# Antibody Fv replacements against a DUF2513 domain-containing protein

The target is a DUF2513 domain-containing protein from Cyanobacteriota: MQLNRNIVQQVLEIAAEQGEAGFEEKDIAHLFGDEYDLVFHLDYLHEKGFITGEFTPGAYAAFAILPEPIHFIRGKITAEGQQYLQGLQQSSEVAMES

The starting Fv, numbered sequentially along its heavy (H:) and light (L:) chains: VH: EVQLVQSGAEVKKPGSSVKVSCKASGGNLRGSIFSWVRQAPGQGLEWMGVIIPITDTTNYAQKFQGRVTITADESTSTAYMELSSLRSEDTAVYYCARGRISDIGMHYWGQGTLVTVSS VL: NFMLTQPHSVSESPGKTVTISCTRSSGSSGRLYVQWYQQRPGSAPTTVIYENDKRPSGVPDRFSGSIDSSSNSASLTISGLKTEDEADYYCQSIDLFKLIFVFGGGTKLTVL

Modelled complex:
Amino acid sequence: MQLNRNIVQQVLEIAAEQGEAGFEEKDIAHLFGDEYDLVFHLDYLHEKGFITGEFTPGAYAAFAILPEPIHFIRGKITAEGQQYLQGLQQSSEVAMES
Amino acid sequence: EVQLVQSGAEVKKPGSSVKVSCKASGGNLRGSIFSWVRQAPGQGLEWMGVIIPITDTTNYAQKFQGRVTITADESTSTAYMELSSLRSEDTAVYYCARGRISDIGMHYWGQGTLVTVSS
Amino acid sequence: NFMLTQPHSVSESPGKTVTISCTRSSGSSGRLYVQWYQQRPGSAPTTVIYENDKRPSGVPDRFSGSIDSSSNSASLTISGLKTEDEADYYCQSIDLFKLIFVFGGGTKLTVL
């Protein structure tokens, strides 16, 4: 699994549209090939502080015994995420106009 | 309240193309999902494809892949569906349907556009 | 891709309750999300249930939806049947990751 920068921007765009209402797996699933790729990206965004995130904690401390997939439940864009998105949109807009 | 108004009925010859418009009133298309659904006379509903403007995502039913193009123009609040290489079995009422990114479902339906394909 | 199977027709008397089933074929993973649409003759469809059990504003509460994950199925239940409920009913579901929408074949409800 590799980070896709375009998908990161698209997730943040959906998250920004939802604002304080938040977003769920169903709102962003279409961007990903499978749930593992989805969780990989959402964990990245959450670790960077760009979204809040509710994941199933499951057997997180026992993943080595029986690895179960972690599921993304819901999240909200943070102020840091909004600012990061704005920077991405500004770069894309300039590139298209030049 | 969102209303969807589609372009008028069309009569087309086999081998030609049709482009149906769907104008949304009252708001920003950005948070919307638009699907196109057709219904042949006496038949059920058939999904053709979807556009999600916020992520510039489109996807089409395999049956229509290569013949259908779905677009949206945010400046005019209008979605479009173009179907090429028309055949008589493409005679149907074509509906646009709108939902929101946050809600799975086609919450608003246009009035339908009858496309008749005959020689 | 998956298919959705509905009974071809159902009928029931005014004031009674009817249930229309919708069964998803095997091979689809993920949560089952089912929408229900009503279509009266000569009219565009209207949404009566979305996301399994939610009603849009203006839909009477005698319309309800449910799913049964163990049988991979959904149900539309209409209580207190009225003659105006006579229509075709379609279930629809989504493969979220593939972004594929699927309609059932439709069920003609007759209110006798």

All structures and binding changes here are computed predictions, not laboratory measurements.

## H:R30K/L:L99N

Would H:R30K/L:L99N strengthen the binder's grip? No, the predicted grip is far weaker. Originally, H:Arg30 grazes target Glu13 and Glu17, while L:Leu99 in CDR-L3 rests against target His30. The mutant cannot be placed reliably. Losing leucine's nonpolar surface may matter, but neither replacement is tested alone.

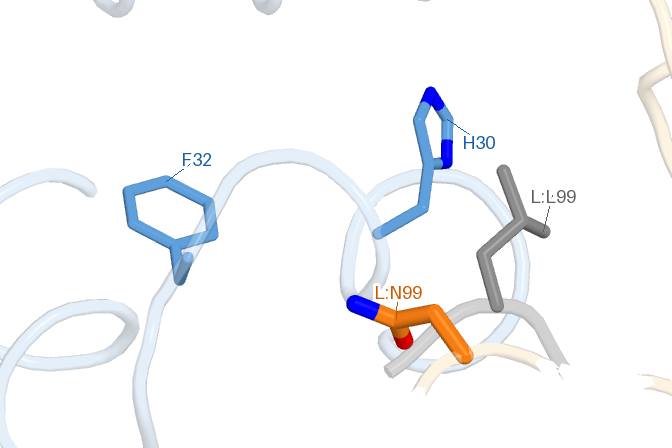
L:L99N on the earlier pose, with the old side chain gray, the new one orange, and target His30 and Phe32 blue. The close-ups each come from a single predicted structure, whose polar contacts are dashed; the text counts only contacts that most of the models share.

## L:L96I

How does L:L96I affect the bound state? The modelled complex is stabilised, and this mutant becomes the incumbent. Like leucine, L:Ile96 touches target Lys26 and shares a backbone hydrogen bond with His30. It also reaches target Glu25 and Ala29, suggesting that its shape covers this helix better.

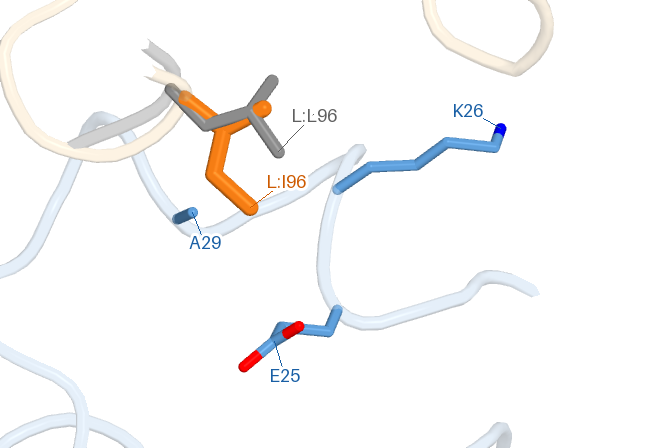
L:L96I beside target Glu25, Lys26 and Ala29.

## H:I104W

Is H:I104W neutral for binding? No, it is predicted to be detrimental. In CDR-H3, tryptophan keeps isoleucine's contact with target Lys26 and adds a hydrogen bond to its backbone. However, H:Thr55 loses its hydrogen bond to target His30, which may outweigh the gain in this background.

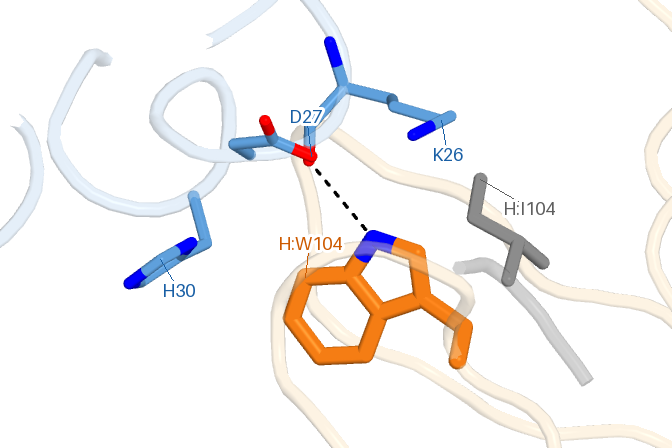
H:I104W beside target Lys26, Asp27 and His30.

## H:S102G/L:I96V

Would H:S102G/L:I96V tighten the grip? Yes, predicted binding strengthens, and both replacements are carried forward. The backbone of H:Ser102 hydrogen-bonds to target Lys26; glycine bonds to Asp27 as well. L:Val96 keeps isoleucine's contacts except target Glu25, which also loses its salt bridge to L:Arg31 but now meets L:Phe97.

H:Ile101 also settles against target Gln18 and Asp27. Glycine may let CDR-H3 sit closer, although its contribution cannot be separated from valine's.

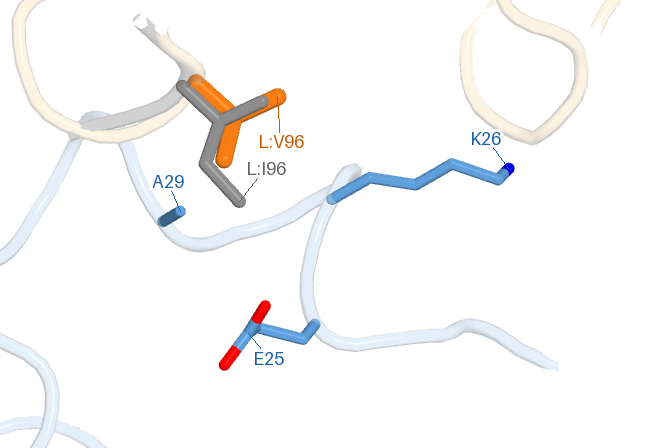
L:I96V beside target Glu25, Lys26 and Ala29.

## H:I54R/H:I101L

What does H:I54R/H:I101L do to the bound state? It is greatly destabilised in the model. H:Ile54 in CDR-H2 lies against target Ile14 and Glu17; arginine retains Ile14 and forms salt bridges with Glu13 and Glu17. H:Leu101 leaves target Gln18 and Asp27 for Ile14.

Although L:Tyr33 gains a hydrogen bond to target Glu25, H:Thr55 loses its bonds to target Gln10 and His30 and its contact with Ile14. The new charge pairs apparently cannot repay that disruption.

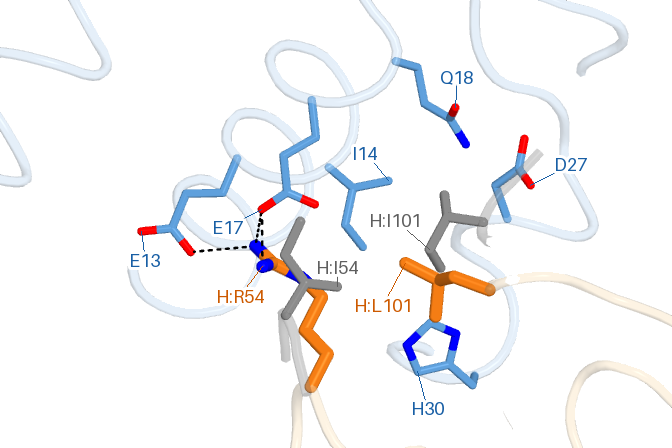
H:I54R/H:I101L among target Glu13, Ile14, Glu17, Gln18, Asp27 and His30.

## H:I101F/L:Y33R

Is H:I101F/L:Y33R a neutral change? No, predicted binding is much worse. The incumbent sets H:Ile101 against target Gln18 and Asp27, and L:Tyr33 of CDR-L1 against target Lys26. No dependable arrangement emerges for the mutant. Phenylalanine might crowd its site, or arginine might repel the lysine.

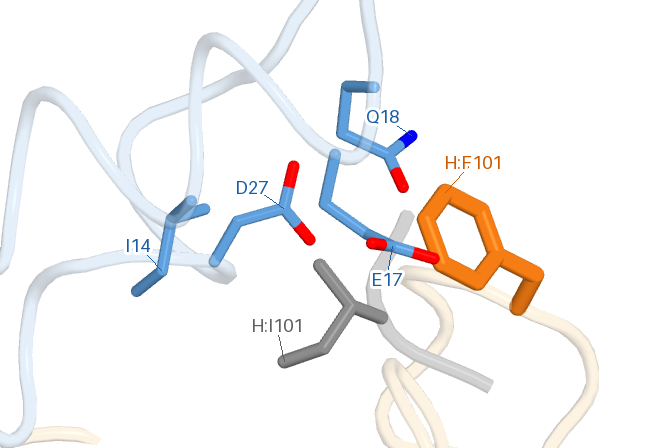
H:I101F on the earlier pose, near target Ile14, Glu17, Gln18 and Asp27.

## H:D103K/H:I104D

Would H:D103K/H:I104D strengthen binding? No, the computed grip weakens sharply. H:Lys103 only brushes target Lys26 and Asp27, as aspartate did. H:Asp104 gives up isoleucine's packing against target Lys26 and finds no steady partner. That loss or the altered loop charges could be responsible, despite a new hydrogen bond from L:Tyr33 to target Glu25.

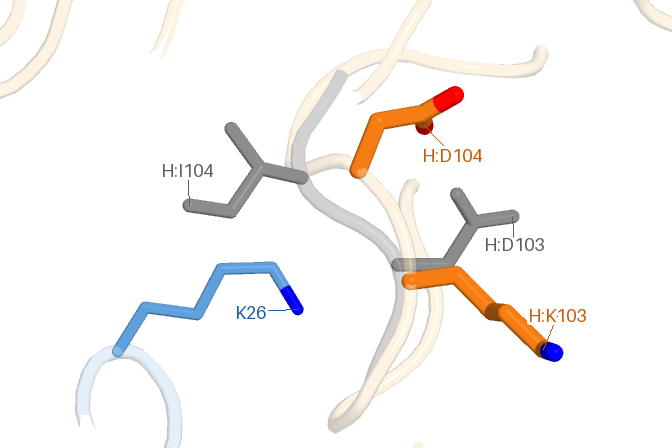
H:D103K/H:I104D beside target Lys26.

## H:I104Y

How would you characterise the impact of H:I104Y? The predicted bound state is destabilised. Tyrosine preserves the packing against target Lys26 and hydrogen-bonds to its backbone, but H:Gly102 loses its bond to target Asp27. Accommodating this ring seems to cost a useful neighbouring interaction.

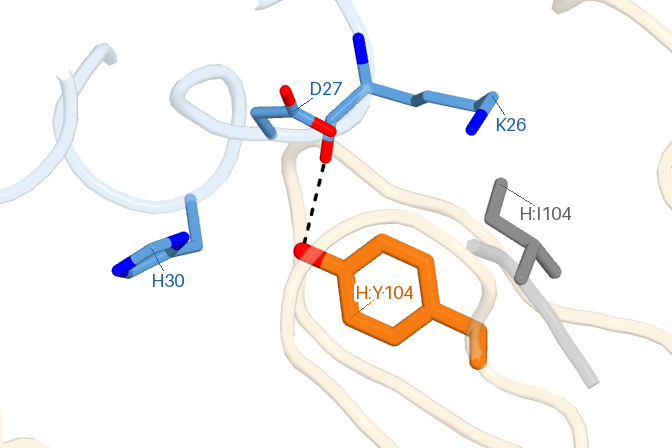
H:I104Y beside target Lys26, Asp27 and His30.

## L:E51Q/L:V96N

Is L:E51Q/L:V96N neutral as far as binding goes? No, it is predicted to be highly detrimental. Glutamine removes the charge that L:Glu51 in CDR-L2 pairs with target Lys26. Asparagine puts a polar amide where L:Val96 touches target Lys26 and Ala29. Either could hurt, but the mutant's placement is too uncertain to tell.

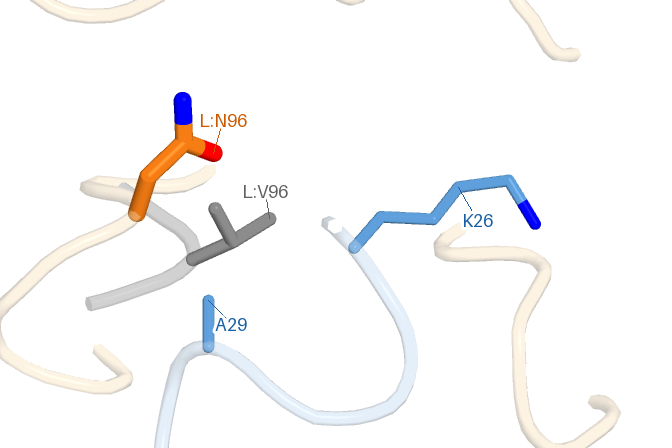
L:V96N on the earlier pose, near target Lys26 and Ala29.

## H:I54M

Would H:I54M improve the hold on the target? No, the modelled hold is far weaker. Isoleucine's contacts with target Ile14 and Glu17 disappear, and methionine makes no lasting ones. The binder shifts, separating H:Ile101 from target Gln18 and Asp27 and breaking the bond from H:Gly102 to Asp27. Isoleucine's branched shape probably matters beyond its hydrophobicity.

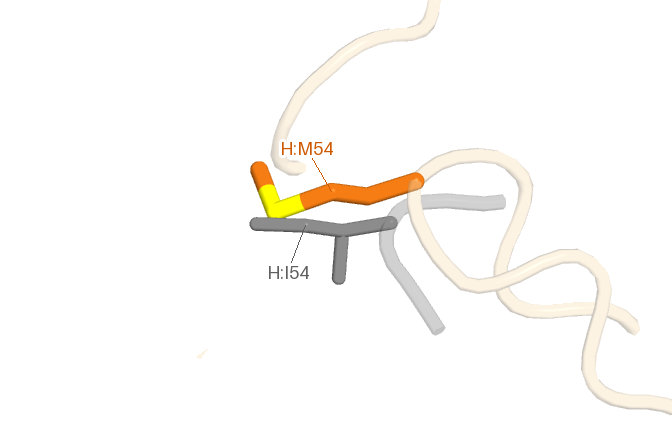
H:I54M with the old binder laid onto the new pose, and no target residue near enough to draw.

## H:G102I

How does the bound state respond to H:G102I? It is strongly destabilised in the prediction. Glycine's backbone bonds to target Lys26 and Asp27, whereas the mutant yields no trustworthy pose. A bulky, β-branched residue plausibly obstructs that close approach or restricts the loop's shape.

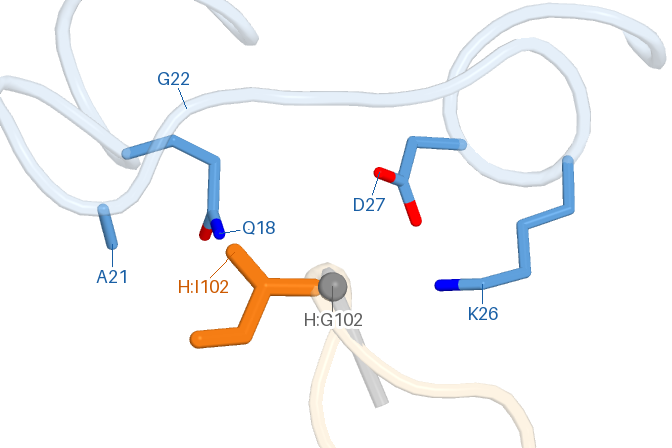
H:G102I on the earlier pose, near target Gln18, Ala21, Gly22, Lys26 and Asp27.

## H:I54Y/H:G102W

Does H:I54Y/H:G102W leave binding unchanged? No, expected binding falls steeply. Large rings replace both the isoleucine against target Ile14 and Glu17 and the glycine bonded to target Lys26 and Asp27. Crowding is plausible at either site, though there is no reliable complex to inspect.

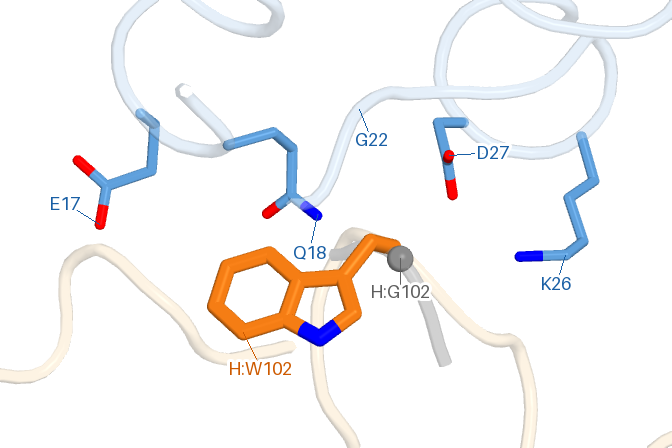
H:G102W on the earlier pose, near target Glu17, Gln18, Gly22, Lys26 and Asp27.

## H:G31R

Would H:G31R give a firmer grip? No, predicted binding is far weaker. H:Gly31 in CDR-H1 only skims target Glu17. Arginine could in principle pair with that acid, yet the mutant has no convincing placement. So faint a contact does not explain the loss; glycine's size or backbone freedom may.

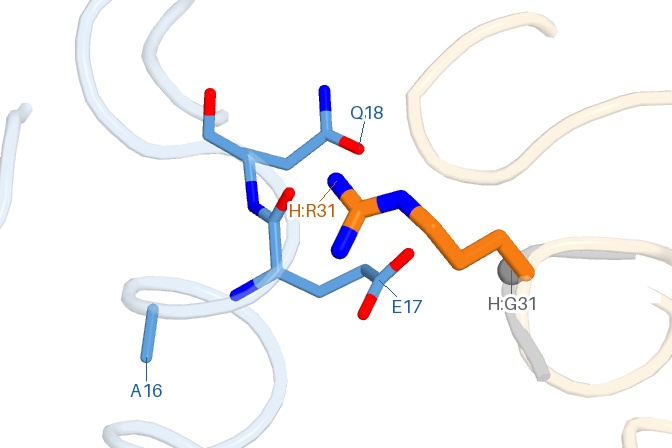
H:G31R on the earlier pose, near target Ala16, Glu17 and Gln18.

## H:G31N/H:T55N

What is the impact of H:G31N/H:T55N on the complex? It is predicted to be severely destabilised. H:Thr55 nestles against target Gln10, Ile14 and Leu31, hydrogen-bonding to His30 and, through its backbone, Gln10. Asparagine may not reproduce that fit. However, the glycine beside target Glu17 also changes, and the mutant's contacts remain unresolved.

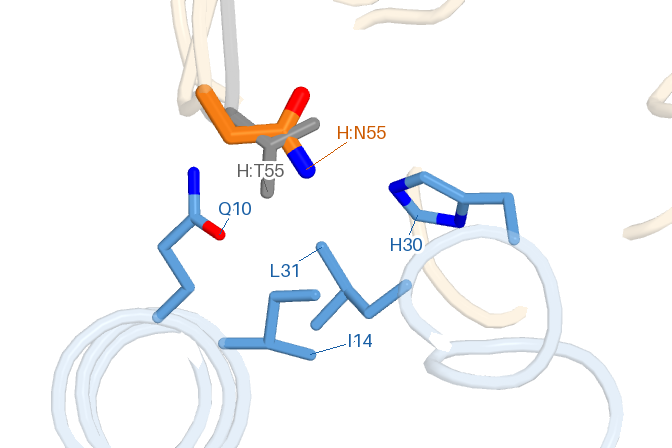
H:T55N on the earlier pose, near target Gln10, Ile14, His30 and Leu31.

## H:G102S/H:D103N

Is H:G102S/H:D103N neutral? No, it is very detrimental to computed binding. Serine replaces the glycine bonded to target Lys26 and Asp27, and asparagine neutralises an aspartate that scarcely meets them. No credible pose results. Earlier designs accommodate H:Ser102, so the asparagine or the combination may be responsible; the contacts do not settle it.

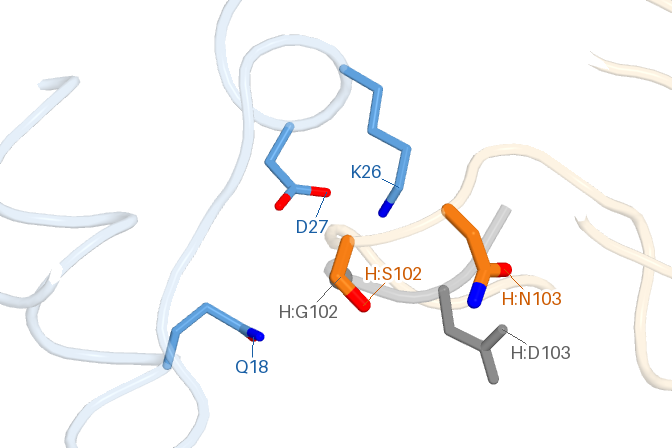
H:G102S/H:D103N on the earlier pose, near target Gln18, Lys26 and Asp27.

## H:I104W/L:V96F

Would H:I104W/L:V96F strengthen the grip? Yes, predicted binding improves, making this the incumbent. Where isoleucine meets only target Lys26, H:Trp104 spans Lys26, Asp27 and His30 and hydrogen-bonds to Asp27. L:Phe96 loses target Ala29 but keeps Lys26 and the backbone bond with His30. H:Arg100 gains a salt bridge to target Glu17.

Tryptophan alone fares worse in an earlier background, so its fit probably depends on L:Phe96, H:Gly102 or both.

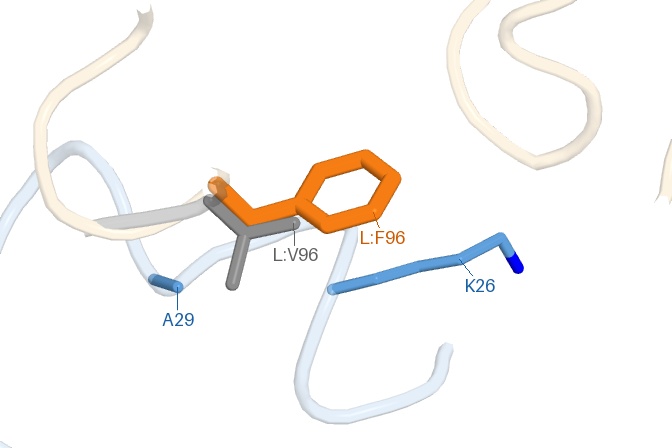
L:V96F beside target Lys26 and Ala29.

## H:S102G/H:I104W/L:L96F

The best design overall carries these replacements and ranks far above the start, with a confidently predicted interface: VH: EVQLVQSGAEVKKPGSSVKVSCKASGGNLRGSIFSWVRQAPGQGLEWMGVIIPITDTTNYAQKFQGRVTITADESTSTAYMELSSLRSEDTAVYYCARGRIGDWGMHYWGQGTLVTVSS VL: NFMLTQPHSVSESPGKTVTISCTRSSGSSGRLYVQWYQQRPGSAPTTVIYENDKRPSGVPDRFSGSIDSSSNSASLTISGLKTEDEADYYCQSIDFFKLIFVFGGGTKLTVL

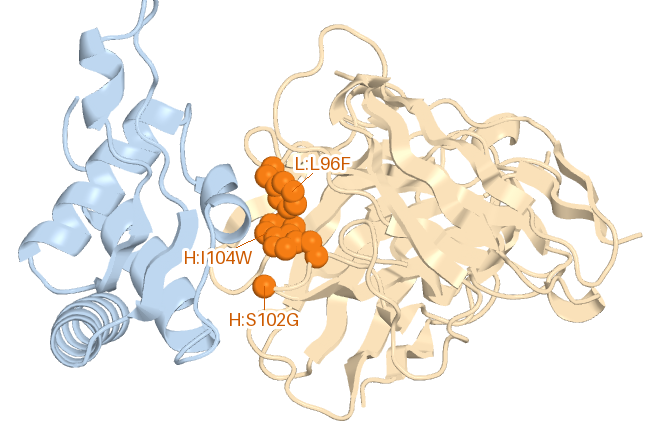
The final complex, with the target pale blue, the binder pale orange and the side chains that differ from the start as orange spheres.

## What this target wants

Along the target's Gln10–Gln18 stretch, the predictions favor compact, branched side chains: H:Ile54 and H:Ile101 for packing, and H:Thr55 for both packing and hydrogen bonds. H:Asn28, H:Arg30 and H:Arg100 supply polar partners for target Glu17.

Around target Lys26, Asp27 and His30, they favor tiny H:Gly102 and the pairing of H:Trp104 with L:Phe96, a position where several nonpolar residues preserve the backbone bond. L:Tyr33 flanks target Lys26, while H:Ile52, H:Thr57 and L:Leu99 surround target His30. The ring of L:Phe97 covers a patch including target Ala29, Phe32 and Leu38.

The predictions disfavor methionine for H:Ile54, bulk at H:Gly31 or H:Gly102, and an aromatic residue introduced alone at H:Ile104. They also argue against trading packing for charge or polarity, although that evidence comes from paired replacements.